Client: The target is a DUF6869 domain-containing protein from Paracoccaceae, and the sequence may be one domain of it: MSTPLPPELLTKFKDEPDCPAGTVTIDDLAAHWLAAPLGDQPNWAQSCVFVIGEVPGWAWEFVTCALPRLATPIHAVILAAGPLEDLIQAHGLFMIDQIEALAQTSARFRYVLSGVEFYDTDDAAEIDMFERLAKLRGPAMKSGIPVGGPLPAADGVVSVD
The starting binder is a 121-residue nanobody, numbered sequentially along the chain: QVQLVESGGGLVQAGGSLRLSCAASGFTGSIGSTYWYRQAPGKEREWVAAISSGTGRTRYADSVKGRFTISRDNAKNTVYLQMNSLKPEDTAVYYCNVDEVISLSGYDDYWGQGTQVTVSA

Predicted complex (target, then binder):
């Protein structure tokens, strides 16, 4: 059961086109976010994703809800370069075990993770985190371009050695 | 309780610069994102810029990209909007808006009173 967004957050955007009148879960948000056109002003869904990114549990649920909904390599690029990269930057040290666990079983998640850019750091814990993540992804997407082939199936598994 | 103190507005000639400040205090939860919005007379309020307290990621409306910079001084709990190369079209009341995230189910946001920016031709 997906977590509902706080009603007060939706009230902020109630007058925008396509903002739902009722309860919106994080899973619903993922669907709307993937369907949203790229534009000059963030729509309600993009704004909500920005807000929930501040809370590790909400940010992780969003990524895990969006993952099975990806339909194209471009969807994978926007998930990688946006919400997943933000999650790693803000919460990666706290979330590293969950990130690794998903990457060990999901081929699609490894594909998305390959599109995340790592930042430079002198912090030993962050260096360790990036070394762990680097072992779990395929060839990196080049500057947000999906060069790693077709989007893996949502239920595709990673070979265990 | 929660207080937002905006400052830095004023009258400036086209091509000039202003720096807006939004100083926040009184929060009991985590301060989330800070936003700048603006509203010109007879127009709808529009989003201008945002900064995440967690990631430091910044976003800008296309109309201000390259001219405006949002930044945060964590020590002062203050968010700035540096506005360069100002145009008459930037004339508006500028508002800061701050999220407060208390828990997974807790969310509030707060608005400042607004500060007038007037750009003369």
């Amino acid at each position: 059961m997906s977590t509902p967004l706080p009603p007060e957050l939706l009230t902020k955007f109630k007058d925008e086109p396509d903002c739902p009148a009722g309860t919106v879960t994080i899973d619903d948000l993922a669907a709307h976010w993937l369907a949203a056109p790229l534009g000059d002003q963030p729509n309600w869904a993009q704004s909500c994703v920005f807000v929930i990114g501040e809370v590790p549990g909400w940010a992780w649920e969003f990524v895990t809800c969006a993952l099975p909904r990806l339909a194209t390599p471009i969807h994978a690029v926007i998930l990688a370069a946006g919400p997943l990269e933000d999650l790693i930057q803000a919460h990666g040290l706290f979330m590293i075990d969950q990130i690794e666990a998903l990457a060990q079983t999901s081929a699609r998640f490894r594909y998305v993770l390959s599109g995340v850019e790592f930042y430079d750091t002198d912090d030993a814990a962050e260096i360790d985190m990036f070394e762990r993540l680097a072992k779990l992804r395929g060839p990196a997407m080049k500057s947000g371009i999906p060069v790693g082939g077709p989007l893996p199936a949502a239920d595709g598994v990673v070979s265990v050695d | 309780q929660v207080q937002l103190v905006e400052s830095g507005g004023g009258l400036v000639q086209a091509g000039g610069s202003l720096r807006l400040s939004c100083a926040a205090s009184g929060f009991t939860g985590s301060i989330g994102s800070t936003y700048w919005y603006r509203q010109a007379p007879g127009k709808e309020r529009e989003w201008v810029a945002a900064i995440s307290s967690g990631t430091g990621r910044t976003r800008y409306a296309d109309s201000v990209k390259g001219r405006f910079t949002i930044s945060r001084d964590n020590a002062k709990n203050t968010v700035y909007l540096q506005m360069n190369s100002l145009k008459p079209e930037d004339t508006a009341v500028y508002y800061c808006n701050v999220d407060e995230v208390i828990s997974l189910s807790g969310y509030d946001d707060y608005w400042g009173q607004g500060t007038q920016v007037t750009v003369s031709a």
How does this design sit on the target?

Consultant: Mostly over target helices. From CDR1, the binder's S33 packs against the target's F50 and hydrogen-bonds to E54. In CDR2, A50 and S52 also meet F50, S52 bonds to E54, T55 reaches D86 and Q89, and R57 forms a salt bridge with D86. In CDR3, N97 and D99 hold the target's K12, D99 through a salt bridge. V101 and L104 lie against W58, while Y107 nestles among P6, E8, L9 and V51. The framework's W47 rests on P42, but D62 sits near D40, a like charge.

Client: How far can I trust that picture?

Consultant: Every contact and outcome here is a structure prediction model's reading of the interface, not a laboratory finding.

Client: The first candidate carries G32H, S33E and S105V. What do they replace?

Consultant: S33 has the contacts with F50 and E54; G32 only grazes E54, and S105 only grazes W58. The trio is predicted to bind far worse, so the starting design stays the best design so far. The model settles on no reliable placement, leaving no new contacts to read. S33E probably hurts by bringing a negative charge towards E54, though the three mutations aren't separated.

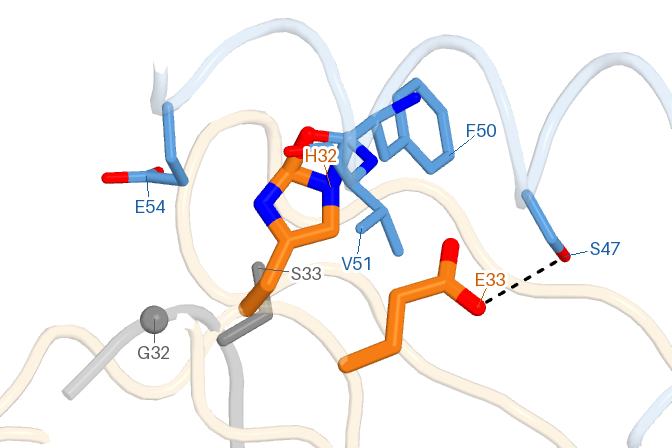
G32H and S33E near the target's S47, F50, V51 and E54, with old side chains in gray, new ones in orange and target residues in blue. Each close-up shows one of several predicted models, with close polar atoms joined by dashes; a bond that most other predictions lack is treated as absent in the text.

Client: What about S33Y with S52Y, on the same starting design?

Consultant: Both serines touch F50 and hydrogen-bond to E54. Predicted binding is essentially unchanged, and the pair isn't carried forward. The binder shifts: Y33 now packs on S47, F50 and V51 and bonds to S47, while Y52 keeps F50 and E54. R57, however, loses its salt bridge with D86. New aromatic contacts may simply be offsetting that lost charge pairing.

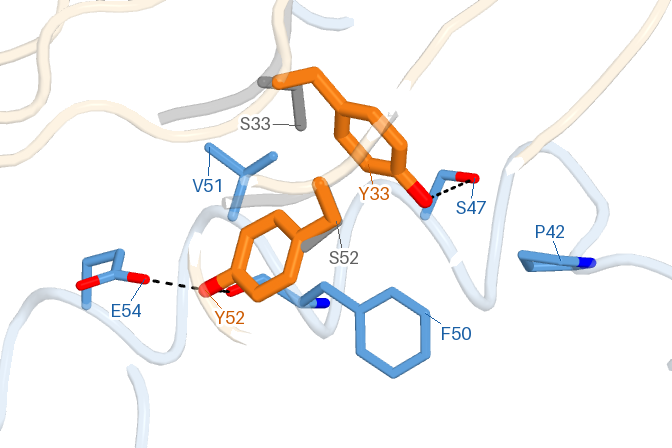
S33Y and S52Y near the target's P42, S47, F50, V51 and E54, with the old binder laid onto the new pose.

Client: Next is G54Y alone, in CDR2.

Consultant: G54 has no side chain to offer and only skims the target's E54 and A90. The mutation is predicted to weaken binding, so the starting design remains the best. No trustworthy pose emerges. A likely reason is size: a tyrosine may be too bulky for this close-fitting spot.

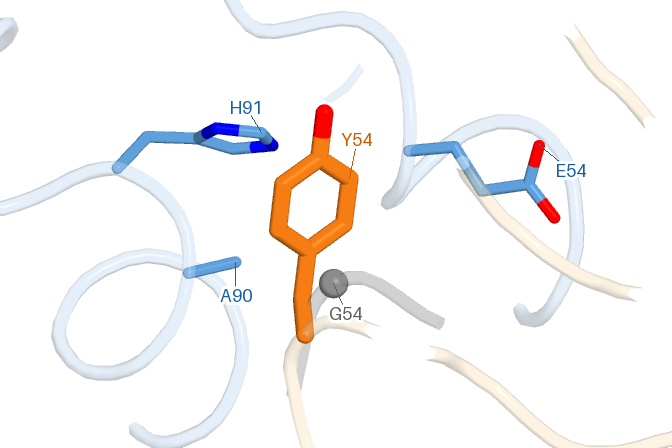
G54Y near the target's E54, A90 and H91.

Client: And Y35R, S103T and Y107L together?

Consultant: Y107 is the major contact, packed among P6, E8, L9 and V51. Y35 lightly touches K12, F50 and V51, and S103 lightly touches W58. This candidate is predicted to bind worse and is set aside. The model can't place it with confidence. Y35R may repel K12, since both are positive, but the candidate can't tell us which mutation matters.

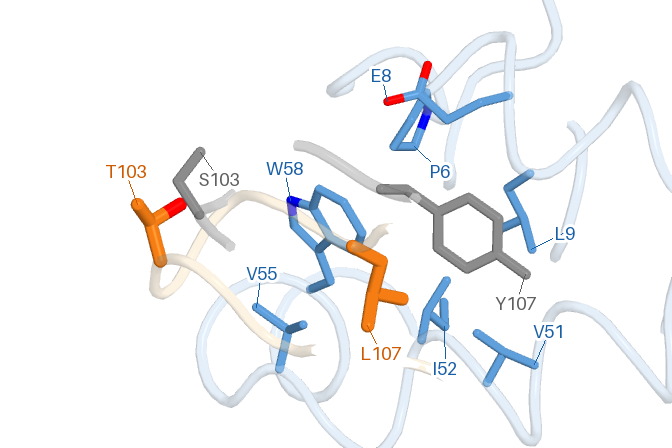
Y107L and S103T near the target's P6, E8, L9, V51, I52, V55 and W58.

Client: Consider L104D in CDR3, by itself.

Consultant: L104 packs on the target's W58. Swapping it for aspartate is predicted to stabilize the complex, and the mutation is carried forward as the new best design so far. D104 bonds to W58 through its own backbone, and the binder's D109 now packs on K12, though T55 loses D86. A polar side chain may suit this edge better than a greasy one, but the contacts don't fully explain the gain.

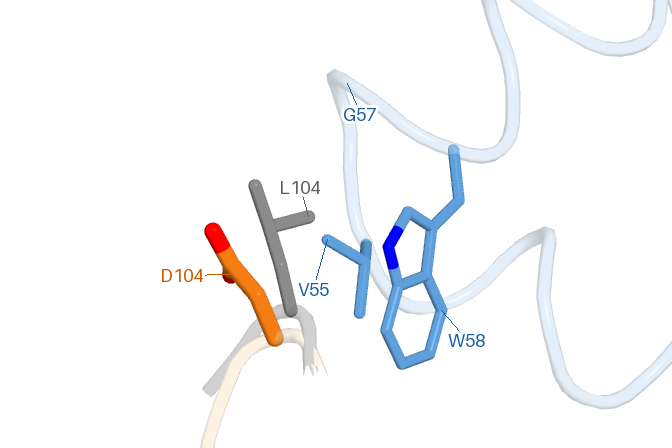
L104D near the target's V55, G57 and W58.

Client: On that design, what does R59Q do?

Consultant: R59 packs on F50 and forms a salt bridge with D86. Predicted binding stays about level, so the mutation isn't kept. The binder shifts, and Q59 packs on Q46 and hydrogen-bonds to the backbone of N43. S33 loses E54 and W47 loses P42, while Y35 and Y37 gain contacts with K12. These exchanges plausibly balance out.

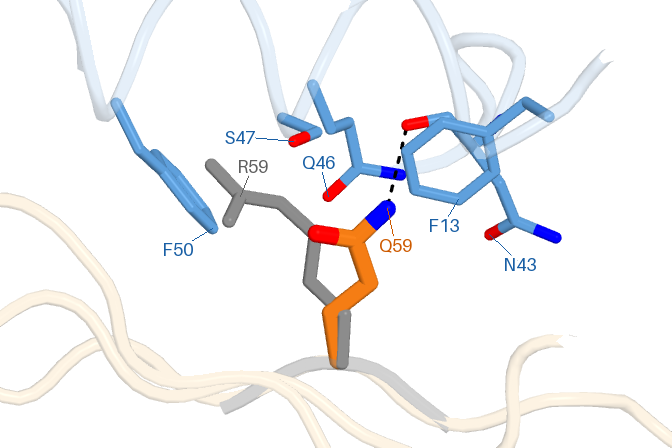
R59Q near the target's F13, N43, Q46, S47 and F50, with the old binder laid onto the new pose.

Client: Then R57V, D99E and G106E?

Consultant: R57 has salt bridges with E85 and D86, D99 has one with K12, and G106 makes no steady contact. The candidate is predicted to destabilize the complex severely, and the L104D design stays in front. No dependable pose remains. Valine can't replace arginine's positive charge beside two acidic residues, which is a plausible cause, but the other two mutations may contribute.

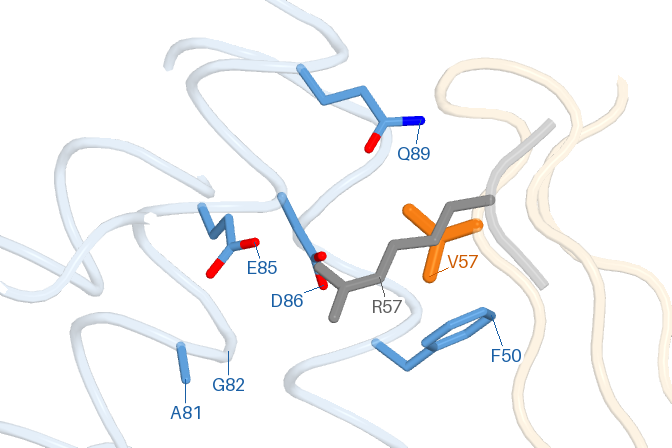
R57V near the target's F50, A81, G82, E85, D86 and Q89.

Client: What if Y35H, T55K and R59D go in together?

Consultant: Y35 makes only light contacts, T55 packs on Q89 and A90, and R59 has F50 and the salt bridge with D86. The result is predicted to bind about as well as the best design so far, which is retained. In a shifted pose, H35 packs on S47, K55 on Q89 and Y119, and D59 on F50. D59 can't form the old salt bridge with D86, so the new contacts are probably compensating.

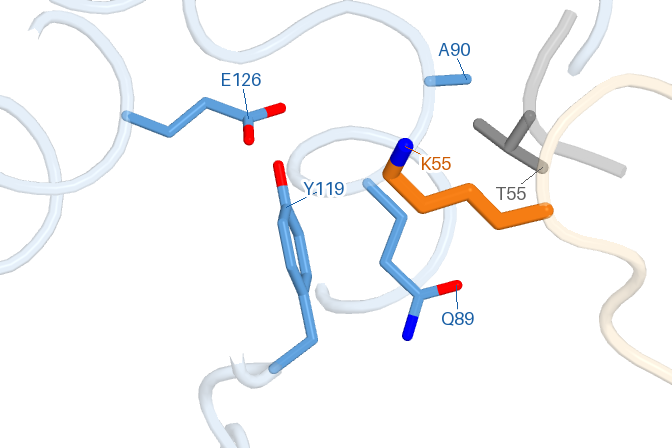
T55K near the target's Q89, A90, Y119 and E126.

Client: S33V, T55V and Y107L are the next combination.

Consultant: In the current best, S33 bonds to E54, T55 packs on Q89 and A90, and Y107 fills its place among P6, E8, L9 and V51. Predicted binding is drastically reduced, so none of the three is kept. The model offers no pose it trusts. Y107L removes an aromatic ring from a well-packed spot, a possible reason that this combination can't isolate.

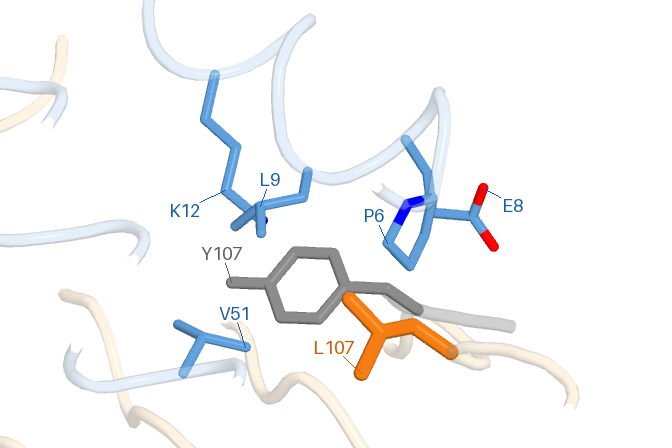
Y107L near the target's P6, E8, L9, K12 and V51.

Client: Now G54T, D104G and D108G.

Consultant: D104 has its backbone bond to W58, whereas G54 and D108 merely brush E54 and E8. The three are predicted to weaken binding greatly, and the best design so far is unchanged. Again there is no reliable arrangement to inspect. Two new glycines may make CDR3 too flexible, though G54T could also be at fault.

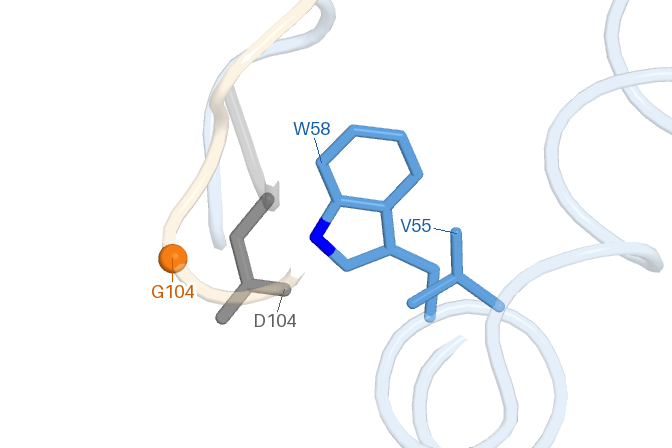
D104G near the target's V55 and W58.

Client: What does Y107N do on its own?

Consultant: It replaces the tyrosine packed among P6, E8, L9 and V51. This single mutation is predicted to bind far worse and is dropped. No confident placement survives. Here the loss belongs to position 107 alone: asparagine is probably too small and polar to fill the tyrosine's place.

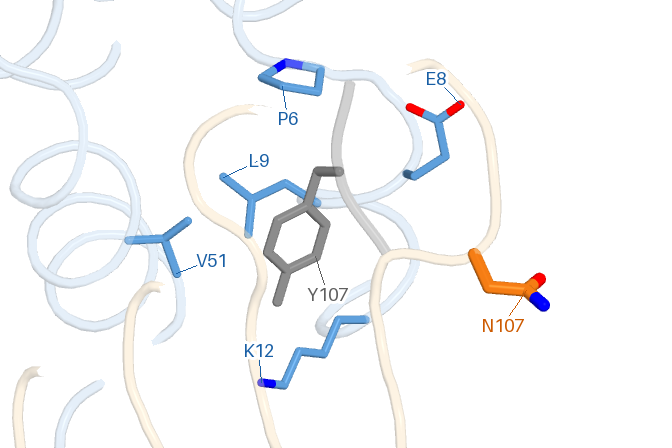
Y107N near the target's P6, E8, L9, K12 and V51, with the variant laid onto the earlier design's pose.

Client: And S33P with T55V?

Consultant: S33 hydrogen-bonds to E54, and T55 packs on Q89 and A90. Together, the mutations are predicted to strengthen binding by a large margin. Both are carried forward, joining L104D in the new best design so far. P33 packs on F50 and E54, V55 keeps Q89, and V101 now packs on W58, even though S52 loses its bond to E54. Proline's nonpolar surface probably suits F50, but the two mutations' shares are unknown.

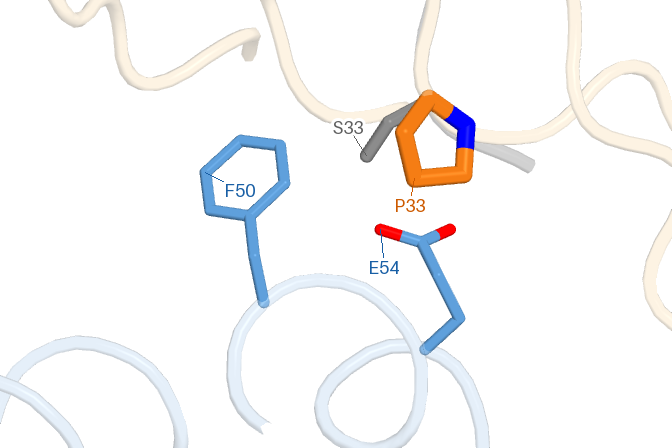
S33P near the target's F50 and E54.

Client: On this improved design, how do I51L, S53R and D99V fare?

Consultant: I51 just grazes F50, S53 hydrogen-bonds to E54, and D99 has the salt bridge with K12. The candidate is predicted to bind worse, so the best stands. L51 changes little, and R53 gains a salt bridge with E54. V99 still packs on K12, and on V51, but has no charge to pair with the lysine. That loss may outweigh R53's gain, although the mutations are not tested separately.

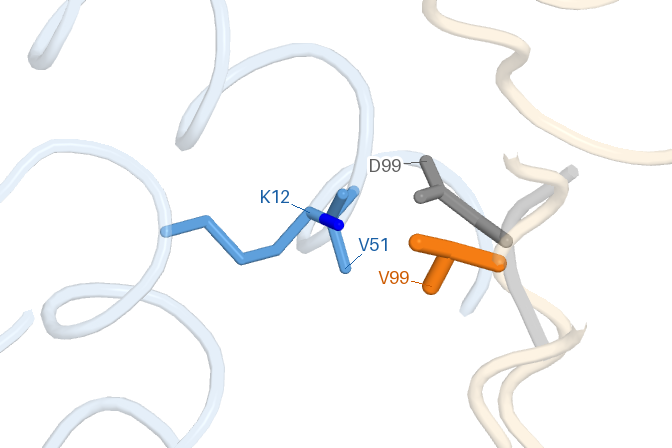
D99V near the target's K12 and V51.

Client: Does R59H, S103A and Y107L offer anything?

Consultant: R59 packs on F50 and pairs with D86, S103 lightly touches V55 and W58, and Y107 now also hydrogen-bonds to K12. Predicted binding falls steeply, and the candidate is rejected. The pose moves: H59 turns to S47, A103 has no steady contact, and L107 packs on V55 and W58 instead of its old neighbors. Leucine's lack of an aromatic ring may matter, but R59H also gives up a salt bridge.

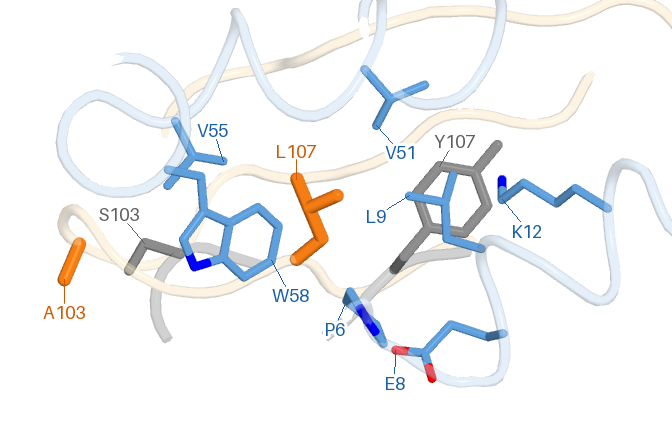
Y107L and S103A near the target's P6, E8, L9, K12, V51, V55 and W58.

Client: Then take Y107L alone.

Consultant: The tyrosine has the same packing and the same bond to K12. By itself, Y107L is predicted to destabilize the complex badly, so Y107 stays. The model finds no pose worth reading. With Y107N also failing alone, the site seems to need both the aromatic bulk that asparagine lacks and the hydroxyl that leucine lacks.

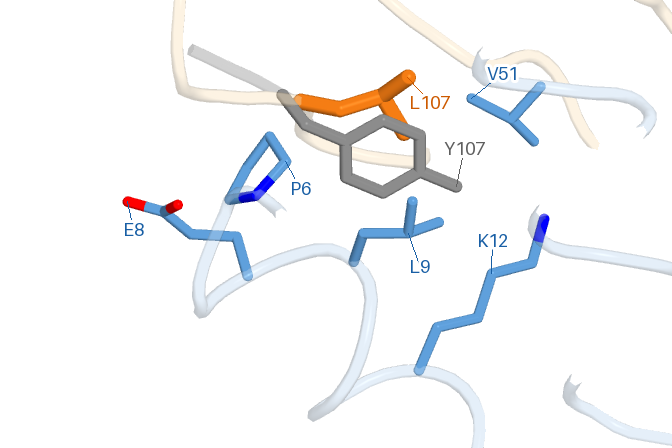
Y107L near the target's P6, E8, L9, K12 and V51, with the variant laid onto the earlier design's pose.

Client: How about P33K, V101L and S103Y?

Consultant: P33 packs on F50 and E54, V101 on E54 and W58, and S103 only skims V55 and W58. The trio is predicted to reduce binding, and the best design so far holds. K33 keeps both contacts and adds a salt bridge with E54; L101 trades W58 for V55; Y103 finds no steady partner. S52 also loses F50. The contacts don't clearly explain why the new salt bridge fails to help.

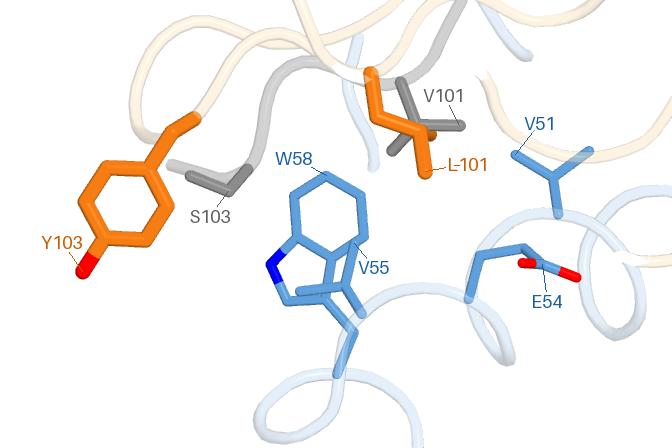
V101L and S103Y near the target's V51, E54, V55 and W58.

Client: And S52N, G54A and S105R?

Consultant: S52 packs on F50, G54 has no steady contact, and S105 barely reaches P6 and W58. This candidate is predicted to bind better, and all three mutations are carried forward. N52 stays on F50, A54 packs on E54 and bonds to it through its backbone, and R105 makes no steady contact. Alanine may add a little packing without tyrosine's bulk, but the gain can't be assigned to one mutation.

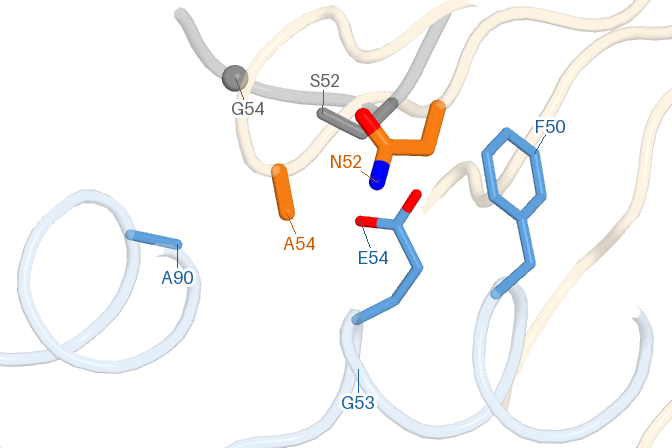
S52N and G54A near the target's F50, G53, E54 and A90.

Client: So which design finishes as the overall best?

Consultant: That last one, combining S33P, S52N, G54A, T55V, L104D and S105R. It is predicted to bind far better than the starting design, with a confidently modelled interface: QVQLVESGGGLVQAGGSLRLSCAASGFTGSIGPTYWYRQAPGKEREWVAAINSAVGRTRYADSVKGRFTISRDNAKNTVYLQMNSLKPEDTAVYYCNVDEVISDRGYDDYWGQGTQVTVSA

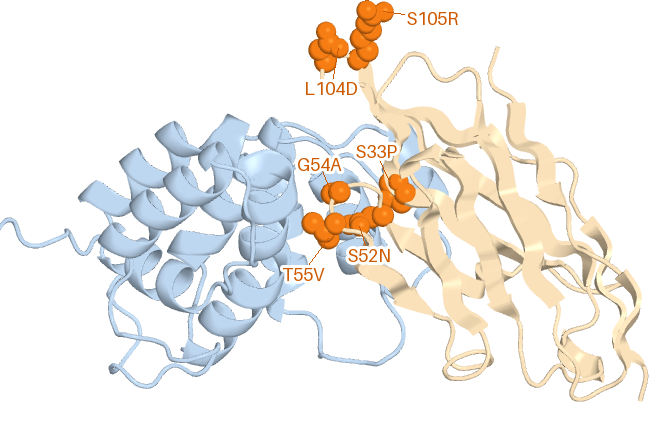
The whole final complex, with the target in pale blue, the binder in pale orange and side chains that differ from the start as orange spheres.

Client: What does this target want from a binder?

Consultant: The predictions favor keeping a tyrosine at 107, in among P6, E8, L9 and V51 and bonded to K12. This is the firmest lesson, because leucine and asparagine each fail there alone. They also favor an acidic residue at 99 for K12 and a positive one at 57 for D86, though replacements at both were tested only in combinations.

Around F50 and E54, compact side chains look best: proline at 33, alanine at 50, asparagine at 52 and alanine at 54. Tyrosine at 54 is predicted to hurt by itself. Glutamate at 33 appears only in a failed combination, but adding negative charge beside E54 is a sensible thing to avoid. Valine at 55 belongs to the best design, yet its own contribution is unproven.

Position 59 is more forgiving, since glutamine is predicted to do about as well as arginine. At 104, aspartate is favored over leucine, even beside W58. More contacts, or even a new salt bridge, don't guarantee better predicted binding; whether any of these designs truly binds remains unknown.